# Designing a minibinder for a Capnocytophaga DUF7668 protein

The target is a DUF7668 domain-containing protein from Capnocytophaga, and the sequence used here may be just one domain of it.

Target sequence: MDLHINDFKPLIEELVSNISSNNYNAILEKDQYGRTNIEDIKRIVSEYNHTITVLPNNAFKEASVYYIEKVKRLDIYIPLWTIEEGRSDLVLFLSGYIINCVPKIEINDLLVY

Starting binder, 89 residues: DEVRELLEAIENGGDGFGFFARLIHEAEENDDLEAFLRYRDEGVRALRELGADVDVVDELFAEIRDPEDLAHNLIRLFAYVAREYRRSQ

The target's site lies mostly on strands, with aromatic and aliphatic residues such as Y66, Y77, F93 and L111 among charged ones such as R73, D75 and D109. Its loops add R35, K70 and the chain's last residue, Y113. The binder meets this surface mainly with helices 2 and 5.

All structures here are modeled, and every effect on binding is a prediction, not a measurement. Each design edits the template, meaning the best binder so far, and is compared with it.

## Target Y113 and the strand face

Q: Is G to P at position 16 expected to keep, gain or lose binding?

A: It is likely to gain binding. In helix 2, the binder's G16 only grazes target Y113, whereas P16 rests against it. Proline probably helps by offering a nonpolar ring and stiffening the backbone. Binder R86 also gains a salt bridge with target D89. This design becomes the template.

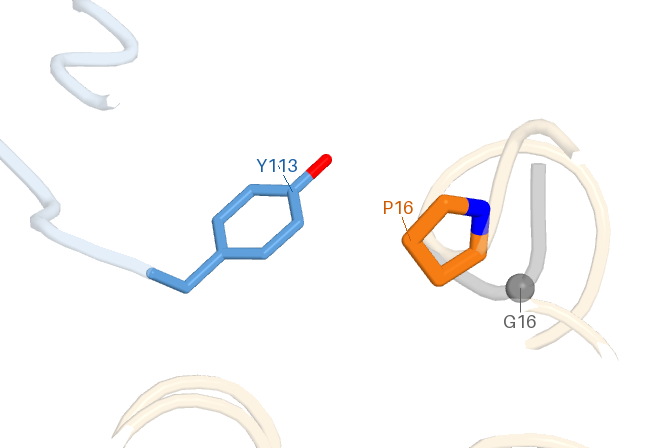
G to P at position 16 beside target Y113, with the old side chain gray, the new one orange and target residues blue. The close-ups each come from a single predicted structure, whose polar contacts are dashed; the text counts only contacts that most of the models share.

Q: How does predicted affinity change with F to Y at position 17, D to P at 69 and R to Y at 86?

A: It falls sharply, and no reliable binding arrangement emerges. In the template, binder F17 sits against target Y77, V91, L111 and Y113, while binder D69 and R86 pair with target R35 and D89. The edits add a hydroxyl at a hydrophobic patch and remove both charges, but their effects cannot be separated.

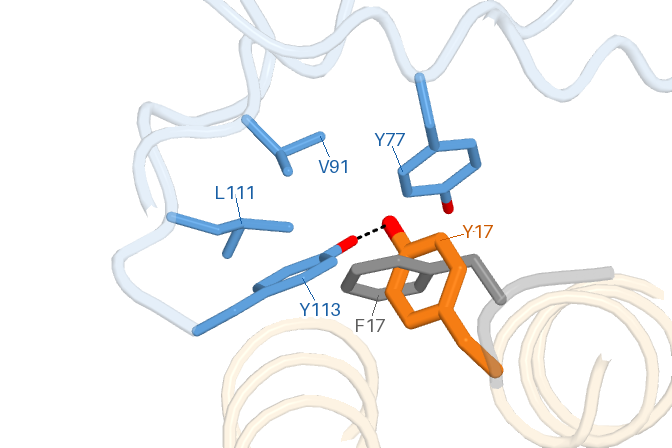
F to Y at position 17, with target Y77, V91, L111 and Y113.

Q: Would H to Y at position 72 make a stronger or weaker candidate?

A: Weaker, the model suggests. In helix 5, binder H72 hydrogen-bonds to target D75 and lies against F93 and N108. Tyrosine keeps that packing and reaches target R35 and S95, but loses the D75 bond, which the new contacts apparently cannot replace.

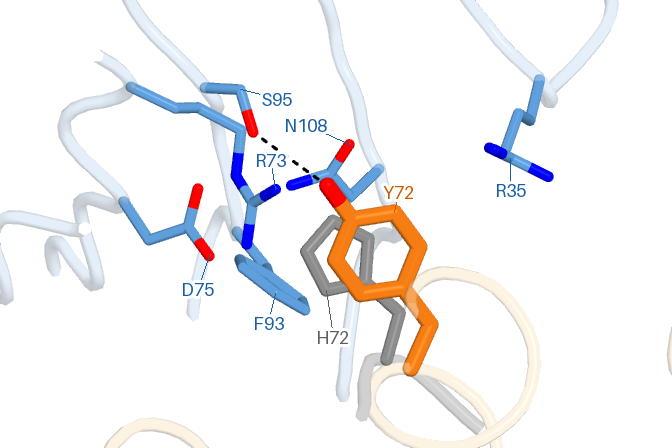
H to Y at position 72, with target R35, D75, F93, S95 and N108.

## Around target Y66 and D109

Q: What is expected of R to S at position 22, I to L at 75 and R to K at 76?

A: A large loss of binding is likely. Binder S22 still touches target Y66, and L75 still meets target Y77 and F93. Binder K76 keeps the salt bridge to target D109 but loses arginine's packing there and its hydrogen bond to the N108 backbone. Binder E28 and E68 also lose their salt bridges to target R73. No single edit can be blamed.

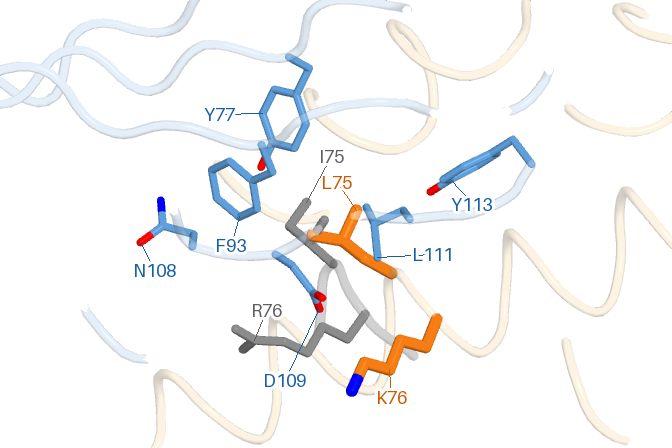
I to L at position 75 and R to K at 76, with target Y77, F93, N108 and D109.

Q: What does R to V at position 22 do to predicted affinity?

A: It holds about steady. Valine lies against target Y66 as arginine does, suggesting that this helix 2 contact needs no positive charge. The template keeps R22.

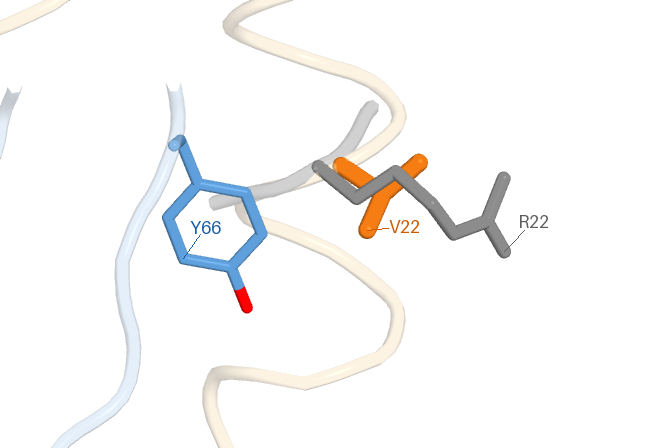
R to V at position 22, beside target Y66.

Q: Does R to L at position 76 give a stronger or weaker candidate?

A: Weaker, by prediction. Leucine packs against target D109 and L111, but cannot form arginine's salt bridge with D109 or its hydrogen bond to the N108 backbone. Polar contacts seem to serve better beside this acidic residue.

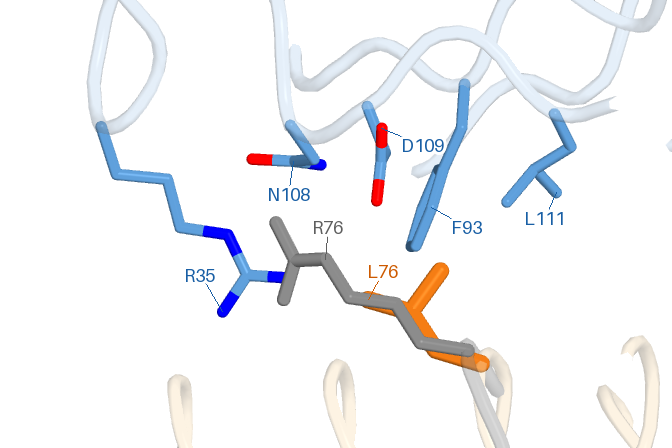
R to L at position 76, with target N108, D109 and L111.

## The charged edges of the site

Q: Should we expect E to F at position 29, R to A at 76 and R to W at 83 to keep, gain or lose binding?

A: They are likely to lose much of it, and the model finds no dependable placement. In the template, binder E29 hydrogen-bonds to the backbone of target E69 and K70, R76 pairs with target D109, and R83 lies against target V112 and Y113. Losing the D109 pairing may contribute, as it seems to with leucine.

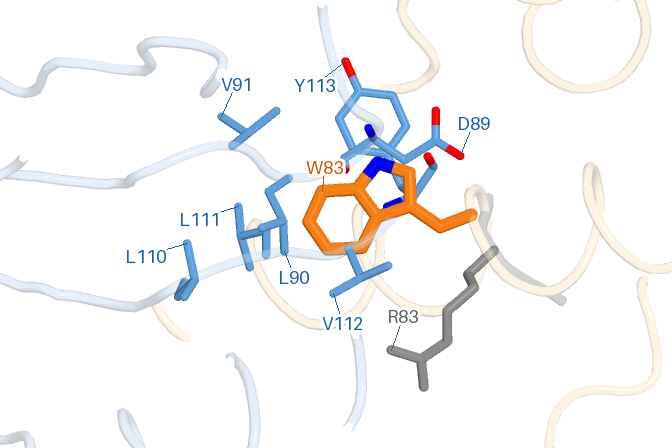
R to W at position 83, laid onto the template's pose, near target L111, V112 and Y113.

Q: How does predicted affinity respond to F to Y at position 17, R to L at 22 and E to R at 28?

A: It drops steeply. Binder Y17 gains hydrogen bonds to target R87 and the E62 backbone but leaves L111, while binder L22 still meets target Y66. Binder R28 replaces a salt bridge to target R73 with a close pair of positive charges. Repulsion is a plausible cause, though it is not tested alone.

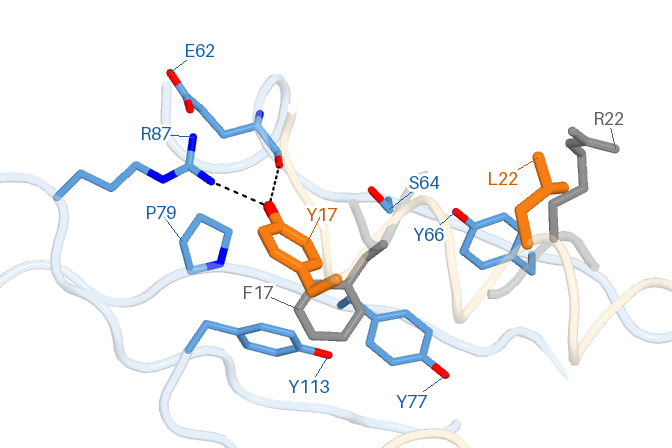
F to Y at position 17 and R to L at 22, with target E62, Y66, Y77, R87 and Y113.

Q: Is the candidate stronger or weaker with E to K at position 68, D to W at 69 and R to Q at 86?

A: Far weaker in the prediction, with no trustworthy pose. The template's E68 pairs with target R35 and R73, its D69 with R35, and its R86 with target D89. All these charges are removed or reversed together, so individual effects remain unknown.

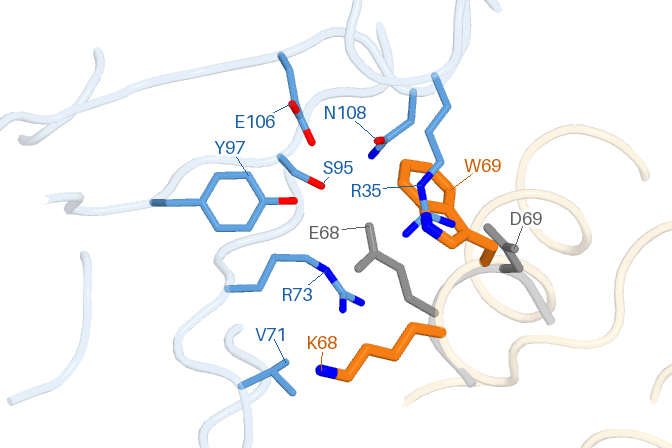
E to K at position 68 and D to W at 69, laid onto the template's pose, near target R35, R73 and E106.

Q: Is E to Y at position 28 expected to keep, gain or lose binding?

A: It is likely to lose binding. Tyrosine retains the contact with target I68 and the backbone hydrogen bond to K70, and adds packing on K70. It gives up the salt bridge to target R73, which suggests that charge matters more here than bulk.

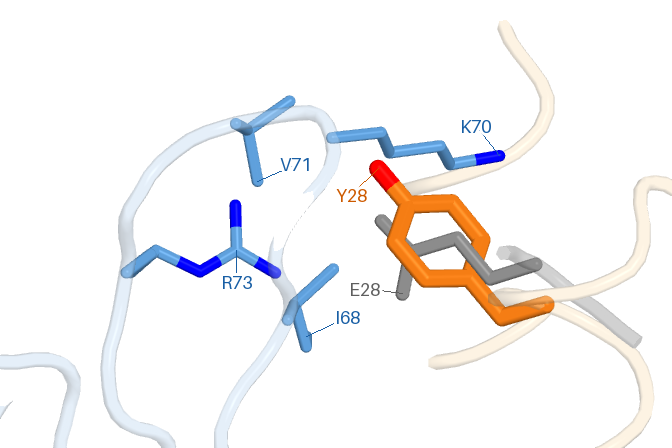
E to Y at position 28, with target I68, K70 and R73.

## The two helices and the binder's N-terminus

Q: What happens to predicted affinity with E to I at position 2, P to G at 16 and H to F at 72?

A: It falls. Binder position 2 has no lasting target contact either way. Glycine gives up proline's packing on target Y113, and binder F72 keeps target F93 and N108 but cannot hydrogen-bond to D75. Both losses fit the earlier single edits, though their shares are unknown.

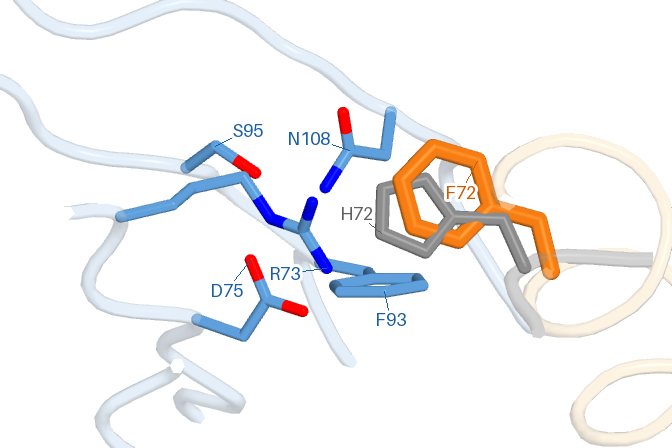
H to F at position 72, with target D75, F93 and N108.

Q: Would A to P at position 21, E to D at 29 and D to W at 69 make a stronger or weaker candidate?

A: Stronger, the model suggests. Binder P21 keeps alanine's contacts with target Y66 and Y77, while the shorter D29 largely withdraws from target K70 and the like-charged E69. Binder W69 trades a salt bridge for packing on target R35, and aromatic rings often sit well against arginine. Binder F17 gains a backbone hydrogen bond to target S64, and binder N73 bonds to target R35. The credit belongs to the set, which is carried into the template.

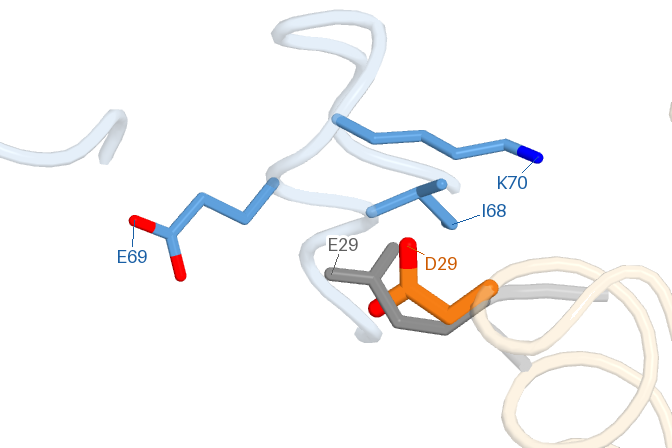
E to D at position 29, with target I68, E69 and K70.

Q: On this template, is H to Y at position 72 expected to keep, gain or lose binding?

A: A large loss is likely. Binder H72 here hydrogen-bonds to target R73 and D75, whereas tyrosine bonds to S95 and N108. Packing on target F93 persists, so histidine's particular polar partners again appear to matter.

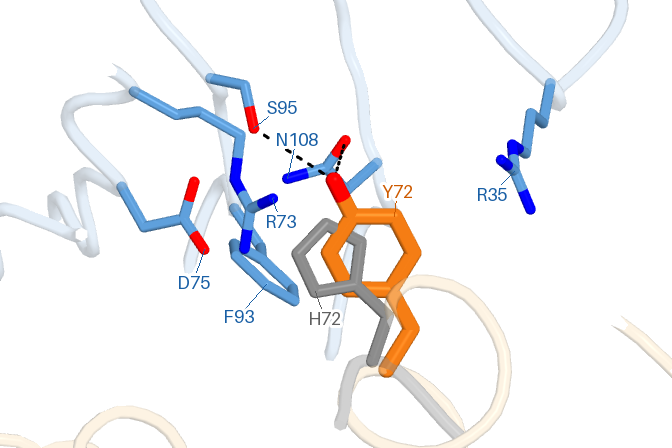
H to Y at position 72, with target R73, D75, F93, S95 and N108.

Q: How does E to P at position 28 change predicted affinity?

A: It falls sharply. Proline loses glutamate's contacts with target I68, K70 and R73, and may distort helix 2. Consistent with that, binder H25 loses its hydrogen bond to target D75, and F17 its backbone bonds to target S64 and Y66.

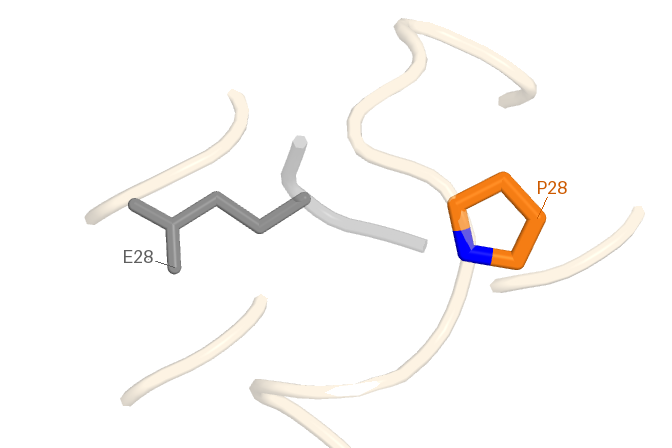
E to P at position 28, with the old binder laid onto the new pose and no target residue close enough to draw.

Q: Do F to V at position 17, W to D at 69 and H to Y at 72 give a stronger or weaker candidate?

A: Much weaker, by prediction. The smaller binder V17 keeps target V91 and Y113 but loses Y77, L111 and the backbone bonds. Binder D69 restores a salt bridge to target R35, while Y72 again lacks the bonds to target R73 and D75. Tyrosine alone causes a large predicted loss, so the other edits are hard to judge.

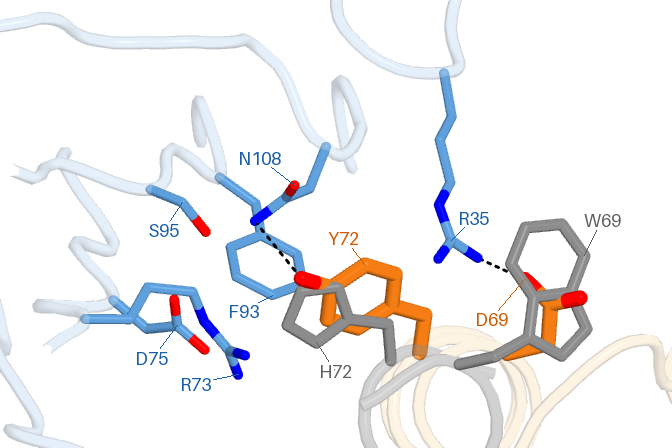
H to Y at position 72 and W to D at 69, with target R35, R73, D75, F93 and N108.

Q: Is D to S at position 1 expected to keep, gain or lose binding?

A: It is likely to lose a great deal. Neither residue makes lasting contact with the target. Binder F17 loses target L111 and its backbone bonds to S64 and Y66, but the contacts do not explain how this edit would cause that.

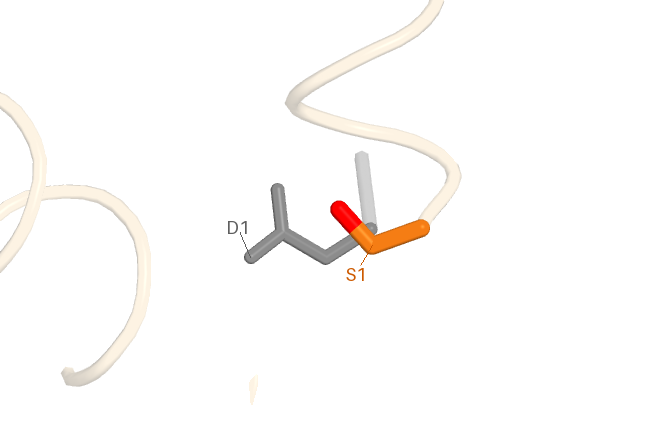
D to S at position 1, with no target residue close enough to draw.

## The whole interface

The best design carries G to P at position 16, A to P at 21, E to D at 29 and D to W at 69. It is predicted to bind far better than the starting binder, with a confidently modeled interface.

Final sequence: DEVRELLEAIENGGDPFGFFPRLIHEAEDNDDLEAFLRYRDEGVRALRELGADVDVVDELFAEIRDPEWLAHNLIRLFAYVAREYRRSQ

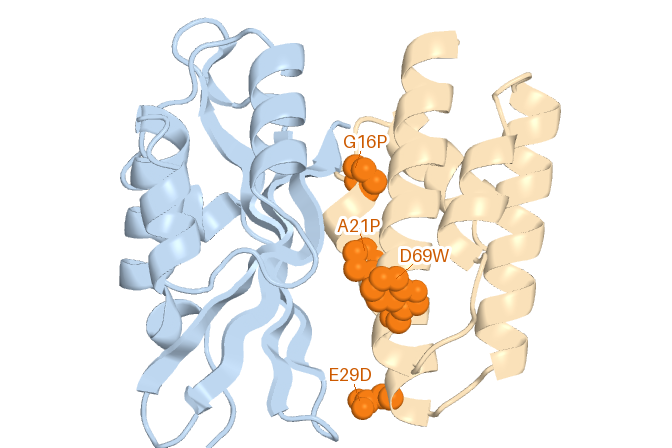
The final complex, with the target pale blue, the binder pale orange and side chains that differ from the start as orange spheres.

## What this target wants

The predictions favor nonpolar packing anchored by well-placed polar side chains. The clearest binder preferences are proline at 16 against target Y113, glutamate at 28 for target R73, histidine at 72 for target D75, and arginine at 76 for target D109. Position 22 accepts either arginine or valine against target Y66.

Binder F17 and I75 cover the hydrophobic strand face, H25 bonds to target D75 and Y77, and E68 and R86 pair with target R73 and D89, though none is tested alone. Binder P21, D29 and W69 are favored as a set.

The predictions argue against larger aromatics at binder position 72, losing the acid at 28 and putting leucine at 76. Extra packing does not appear to repay the loss of those polar contacts, and even a residue away from the interface, such as binder D1, is not necessarily free to change.